Designing a nanobody against acyl carrier protein

The starting design is a nanobody modelled against a largely helical face of acyl carrier protein from Rhodothalassium salexigens.

Starting design: EVQLVESGGGLVQAGESLRLSCAASGSISPIYISGWYRQPPGKQREGVAAIKSDDGTGYAESVKGRFAISKANAKNTVYLQMNSLRPEDTAVYYCKVLDNYGSYWGQGTQVTVSS

Target: MTDLTDLLGDILRLPASQISDATTMADTDSWDSLAHMDLMGALEETYEITLSADDMVEMTSVAAIRSVLAQHGVAGS

Co-folded model of the target and the binder:
Amino acid sequence: MTDLTDLLGDILRLPASQISDATTMADTDSWDSLAHMDLMGALEETYEITLSADDMVEMTSVAAIRSVLAQHGVAGS
Amino acid sequence: EVQLVESGGGLVQAGESLRLSCAASGSISPIYISGWYRQPPGKQREGVAAIKSDDGTGYAESVKGRFAISKANAKNTVYLQMNSLRPEDTAVYYCKVLDNYGSYWGQGTQVTVSS
Repeated sequence: MTDLTDLLGDILRLPASQISDATTMADTDSWDSLAHMDLMGALEETYEITLSADDMVEMTSVAAIRSVLAQHGVAGS
Repeated sequence: EVQLVESGGGLVQAGESLRLSCAASGSISPIYISGWYRQPPGKQREGVAAIKSDDGTGYAESVKGRFAISKANAKNTVYLQMNSLRPEDTAVYYCKVLDNYGSYWGQGTQVTVSS
């Protein structure tokens, strides 16, 4: 299905090869508020989940995104 | 249930300005992030601008320096000031809001910029 790094690459306008679990919003200029909003919507649509505000505040790195997705039963399924 | 009501669209000439408003009603849940998307005729919907609860913003490259997003938290309202409008900005503009319960879309407001 859609790989998380491919999805992030599309939204952040970065090659997927430059995206790792260590990638953070703070270290990535293209990960601004619009990109974050795009990402939250894309994750909800792709994985058919609903993210809370607490989830969205936490999801400021790829590792954190994977963790929140796992809490919703997505990652490693 | 949250309902979003957009206003401020219309027909203008290139170089003019419009200010869009999006008021959220029926909800008192804090809004985490809100913003604007647009769908040009015959094209896919695209992101325009967003503002987070901490006032962090983001803009599409095509609108940077021309559009400004702002919010009035007491009114649960987000604004898009659109200056120096171009025919390419012609689209249906949609408000999007994310709160604790999910994401919400407005019904859209038409913006038409004639040359």

Binder I33, Y37, A50, K96 and L98 surround target M37. The binder's CDR2 backbone hydrogen-bonds to target S33, while Y32 in CDR1 lies against target H36, A53, M56 and V57. Numbering runs sequentially along each chain, not by an antibody scheme, and every change is in the binder. All structures and binding outcomes here are predictions, with no measurements behind them.

1. Problem: T to H at position 57 and K to M at position 96: keep or toss, binding-wise? Solution: Toss; predicted binding worsens sharply. In the starting design, the backbone of binder T57 hydrogen-bonds to target S33, and binder K96 rests on target M37. The new design cannot be placed reliably, so contacts cannot show which change hurts.

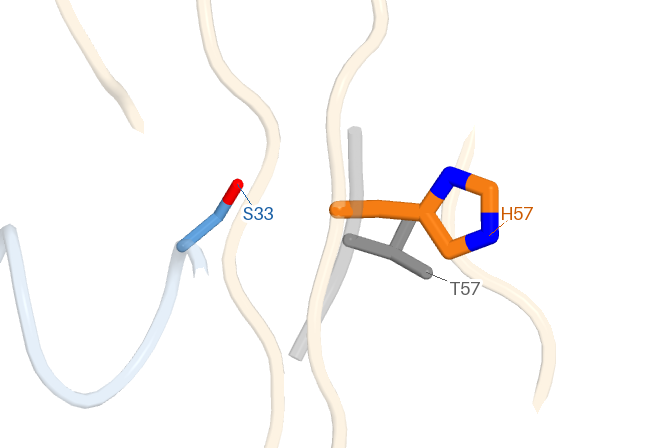
T to H at position 57 beside target S33, with the old side chain gray, the new one orange and target residues blue. The close-ups each come from a single predicted structure, whose polar contacts are dashed; the text follows the consensus of the predictions, so the two can differ.

2. Problem: Is this binder improved by G to T at position 56 and D to L at position 99? Solution: It appears not; predicted binding hardly changes. T56 in CDR2 keeps its backbone hydrogen bond to target S33 and adds another bond to it, while position 99 in CDR3 loses its faint contacts. Neither change is kept.

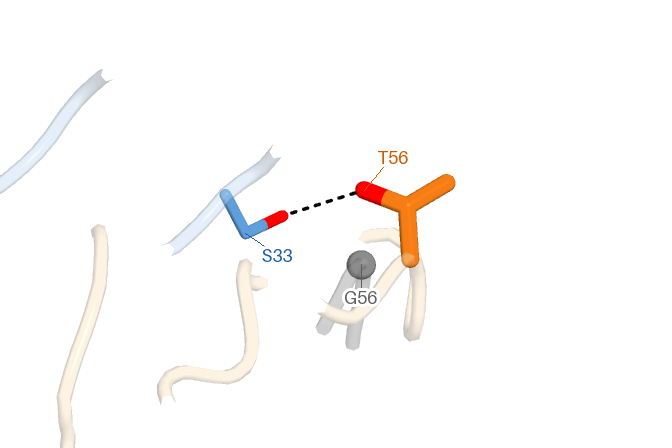
G to T at position 56, with target S33.

3. Problem: True or false: G to D at position 56 and G to L at position 58 would boost affinity. Solution: False; predicted affinity falls steeply. Binder G56 bonds to target S33 through its backbone, and binder G58 grazes target D32, S33 and L34. No dependable pose remains, perhaps because CDR2 lies too close to the target for these side chains.

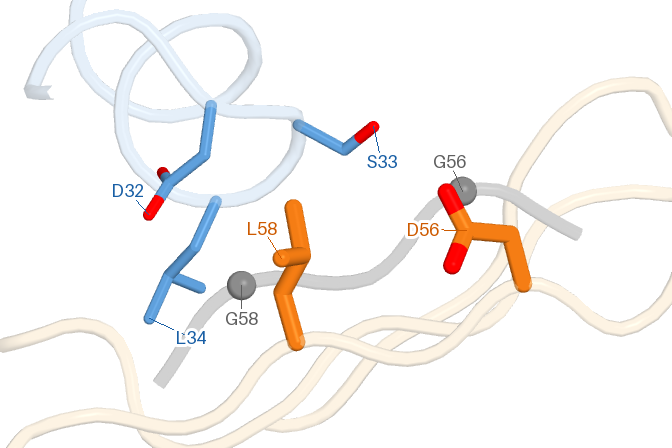
G to D at position 56 and G to L at position 58, with target D32, S33 and L34.

4. Problem: K to L at position 52 and N to D at position 100: keep or toss? Solution: Either; computed binding is about level, so the starting design stays. Binder L52 retains target S33 but loses target M25. Binder D100 gains a hydrogen bond to the backbone of target A53, possibly offset by repulsion from target D54.

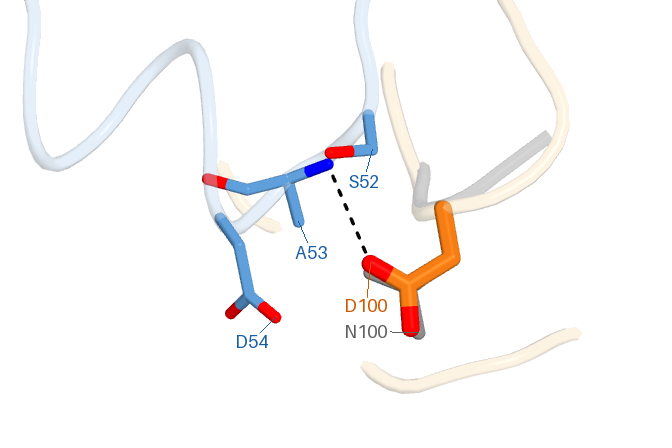
N to D at position 100, with target S52, A53 and D54.

5. Problem: Is this binder improved by I to M at position 33 and G to L at position 35? Solution: It appears not; modelled binding is far worse, with no convincing fit. In the starting CDR1, I33 presses on target S33 and M37, and G35 skims that methionine. Longer side chains may crowd the space it occupies.

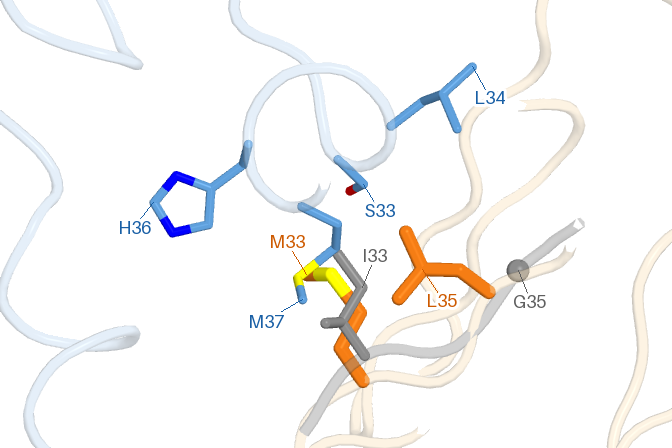
I to M at position 33 and G to L at position 35, with target S33, L34, H36 and M37.

6. Problem: True or false: A to T at position 50 and G to K at position 102 would boost affinity. Solution: False; expected affinity drops greatly and the pose becomes uncertain. Binder A50 nestles against target S33, L34 and M37, whereas binder G102 has no lasting contact. A branched threonine in a snug spot is the likelier cause.

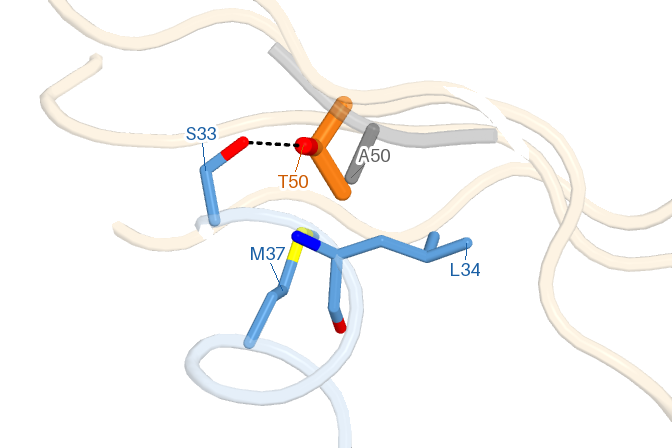
A to T at position 50, with target S33, L34 and M37.

7. Problem: Y to E at position 32 and G to Y at position 58: keep or toss? Solution: Toss; predicted binding is much weaker. One change swaps the ring lying on target H36, A53, M56 and V57 for a charge, and the other adds bulk beside target S33. Without a trustworthy pose, either could be responsible.

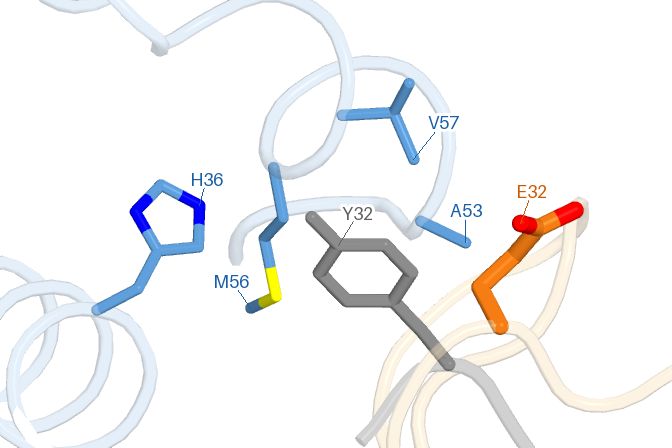
Y to E at position 32, with target H36, A53, M56 and V57.

8. Problem: Is this binder improved by A to W at position 50 and K to I at position 52? Solution: It appears not; computed binding worsens greatly, leaving no settled pose. Tryptophan probably cannot fit where alanine meets target S33, L34 and M37. Replacing binder K52, which touches target M25 and S33, may add to the cost.

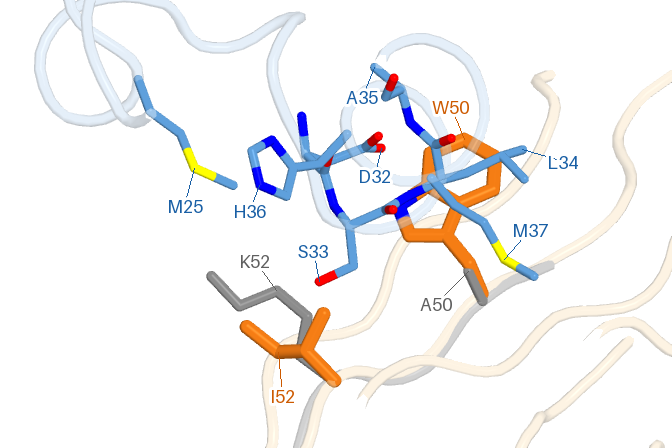
A to W at position 50 and K to I at position 52, overlaid on the earlier pose, with target M25 and D32 through M37.

9. Problem: True or false: G to W at position 58 and S to H at position 103 would boost affinity. Solution: False; predicted affinity plunges, and no reliable complex forms in the model. Binder S103 has no stable contact, so suspicion falls again on bulk at position 58, facing target D32, S33 and L34.

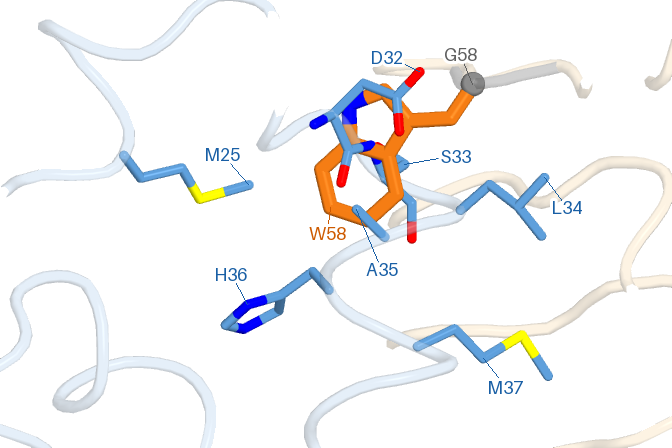
G to W at position 58, overlaid on the earlier pose, with target M25 and D32 through M37.

10. Problem: Y to G at position 32 and S to A at position 103: keep or toss? Solution: Keep; predicted binding improves, and this design becomes the running best. Binder G32 gives up tyrosine's packing and its hydrogen bond to target H36, and binder A103 makes no lasting contact. Elsewhere, binder K52 trades target S33 for H36, binder T57 adds a backbone-to-backbone bond with target S33, and binder Y59 gains a backbone hydrogen bond to target D32. Removing the ring may let CDR2 seat better, though neither change is tested alone.

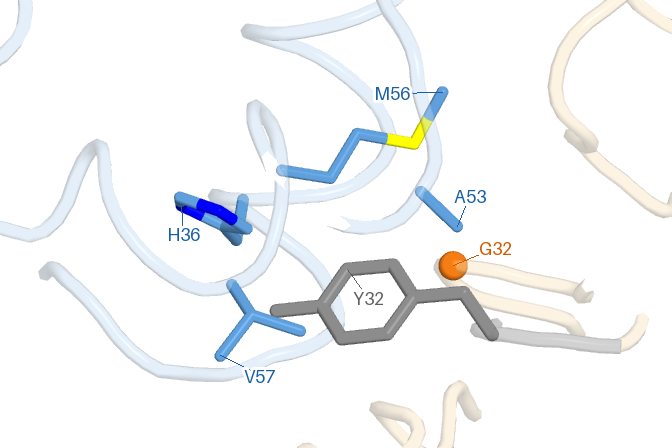
Y to G at position 32, with target H36, A53, M56 and V57.

11. Problem: Is this binder improved by P to D at position 30 and G to D at position 58? Solution: It appears not; modelled binding falls far below the running best, with no clear pose. Binder P30 only brushes target A53. Aspartate at position 58 would bring both bulk and like charge near target D32, a plausible cause.

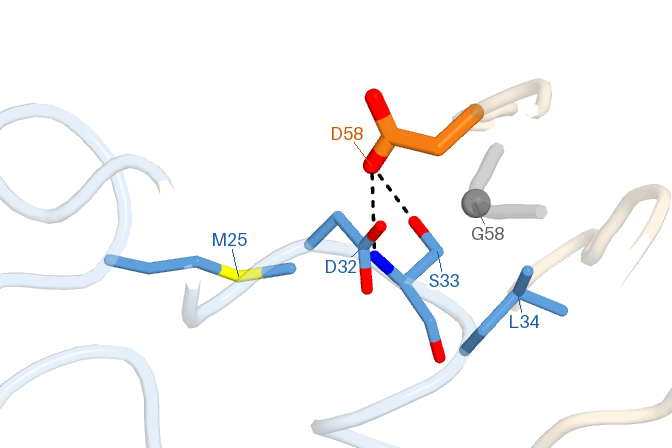
G to D at position 58, with target M25, D32, S33 and L34.

12. Problem: True or false: P to A at position 30 and G to S at position 32 would boost affinity. Solution: False; computed affinity goes down. Binder A30 grazes target A53 as proline does, while binder S32 sits more firmly than glycine on target A53 and M56. These added contacts do not explain the loss.

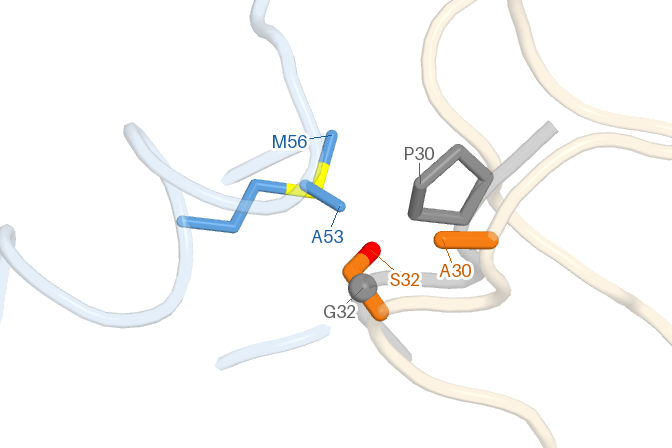
P to A at position 30 and G to S at position 32, with target A53 and M56.

13. Problem: T to L at position 57 and L to F at position 98: keep or toss? Solution: Keep; expected binding improves, and both changes enter the running best. Binder L57 preserves the backbone bonds to target S33. F98 in CDR3 keeps leucine's contacts with target M37, M40 and M56 and reaches target G41 and E44, although binder K96 leaves target M37. Aromatic rings pair well with methionines, so F98 may supply the gain, but its effect is not isolated.

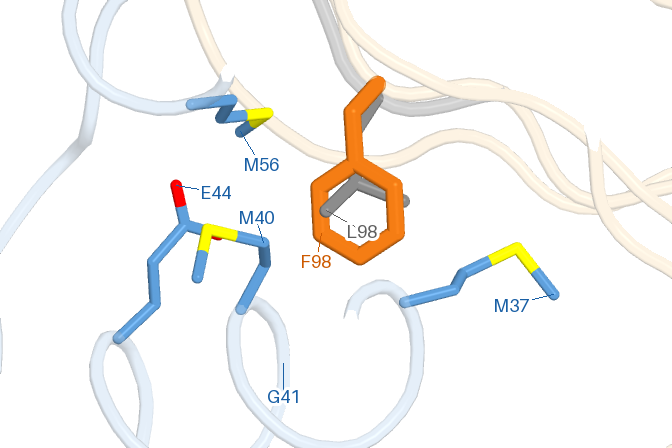
L to F at position 98, with target M37, M40, G41, E44 and M56.

14. Problem: Is this binder improved by I to L at position 33 and N to D at position 100? Solution: It appears not; predicted binding worsens. Binder L33 keeps target H36 and M37 but exchanges target M56 for M40. Binder D100 matches asparagine's contacts with target S52 and A53, so leucine's different branching is the likelier problem.

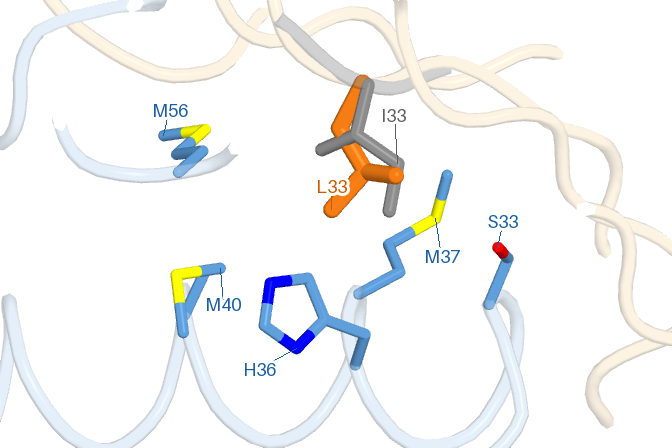
I to L at position 33, with target S33, H36, M37, M40 and M56.

15. Problem: True or false: I to L at position 33 and K to L at position 52 would boost affinity. Solution: False; modelled affinity declines. Binder L33 adds target M40 to its contacts, but binder L52 only skims target M25 and H36, where lysine lies firmly. Lost reach may matter, as may leucine's shape at position 33.

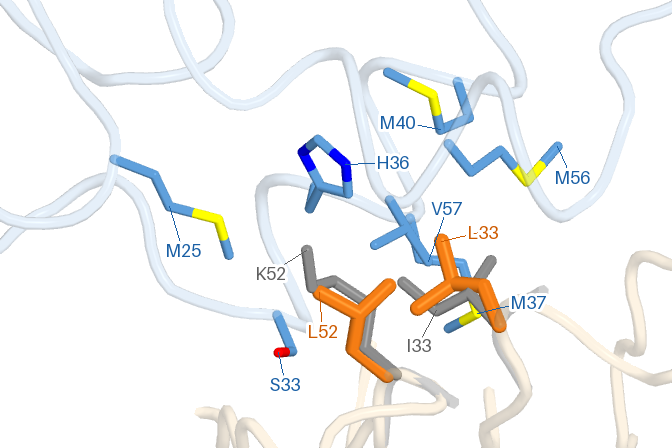
I to L at position 33 and K to L at position 52, with target M25, H36, M37, M40 and M56.

16. Problem: L to N at position 57 and G to N at position 58: keep or toss? Solution: Toss; predicted binding is far poorer, with no credible pose. Position 57 bonds to target S33 through its backbone with either threonine or leucine, which suggests that losing the neighbouring glycine is the greater harm.

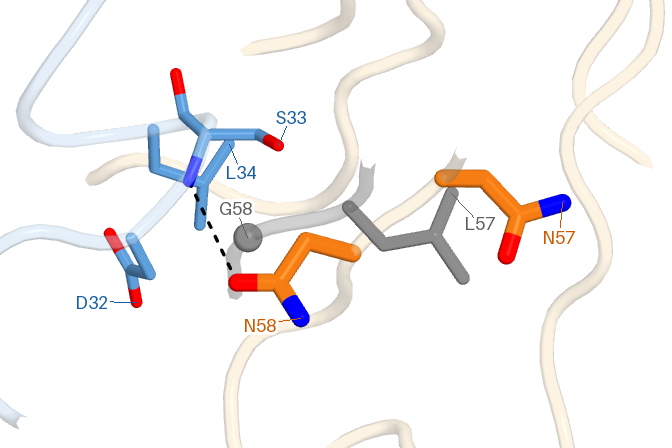
L to N at position 57 and G to N at position 58, with target D32, S33 and L34.

17. Problem: Is this binder improved by S to G at position 29 and N to D at position 100? Solution: It appears so; computed binding strengthens, making this the running best. Position 29 in CDR1 has no stable contact before or after. Binder D100, like asparagine, rests on target S52 and hydrogen-bonds to the backbone of target A53. The contacts leave the gain unexplained.

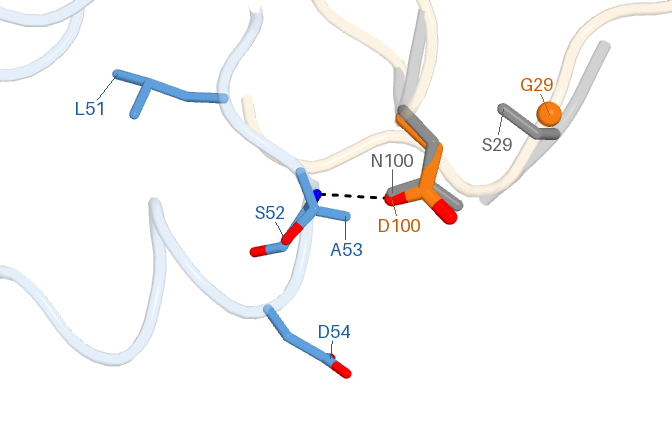
S to G at position 29 and N to D at position 100, with target L51, S52, A53 and D54.

18. Problem: True or false: G to V at position 32 and D to Y at position 100 would boost affinity. Solution: False; predicted affinity drops sharply. Binder V32 presses on target A53 and M56, while binder Y100 loses target S52 and the hydrogen bond to target A53. Binder I33 and K52 both lose target H36, suggesting that the added bulk shifts the interface.

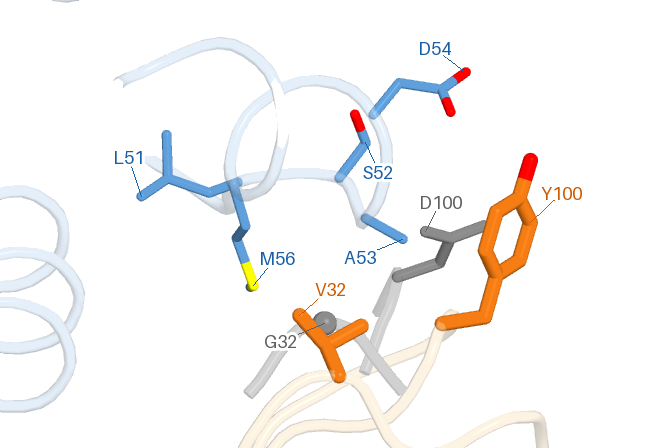
G to V at position 32 and D to Y at position 100, with target S52, A53 and M56.

The best overall is design 17, with a confidently modelled interface and far better predicted binding than the start. It carries S to G at position 29, Y to G at position 32, T to L at position 57, L to F at position 98, N to D at position 100 and S to A at position 103.

Final design: EVQLVESGGGLVQAGESLRLSCAASGSIGPIGISGWYRQPPGKQREGVAAIKSDDGLGYAESVKGRFAISKANAKNTVYLQMNSLRPEDTAVYYCKVFDDYGAYWGQGTQVTVSS

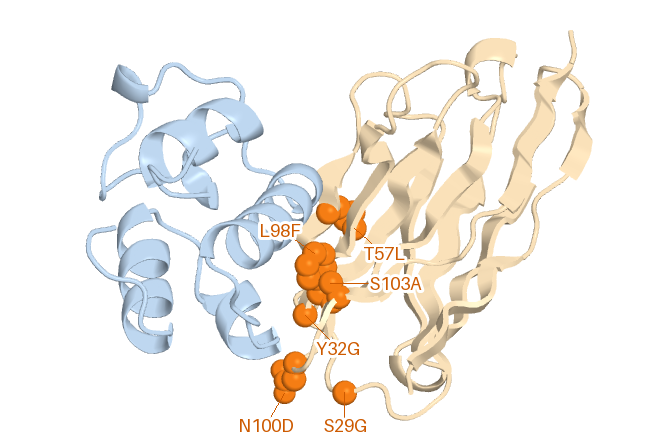
The whole final complex, with the target pale blue, the binder pale orange and side chains that differ from the start as orange spheres.

The predictions favor a binder that wraps target M37 in hydrophobic side chains: isoleucine at position 33, a small alanine at 50, phenylalanine at 98 extending to target M40 and M56, and the unvaried tyrosine at 37, which also hydrogen-bonds to target D38. Around this core, the binder's backbone at 56, 57 and 59 bonds to target S33 and D32, a long lysine at 52 reaches target M25 and H36, and a compact polar residue at 100 bonds to the backbone of target A53.

They also favor glycine at binder positions 32 and 58, probably to allow a close approach. Every design replacing G58 fares far worse, as does every design enlarging A50, and those replacing I33 also lose ground. These are the changes to avoid, although each comes paired with another, so its individual effect remains an inference.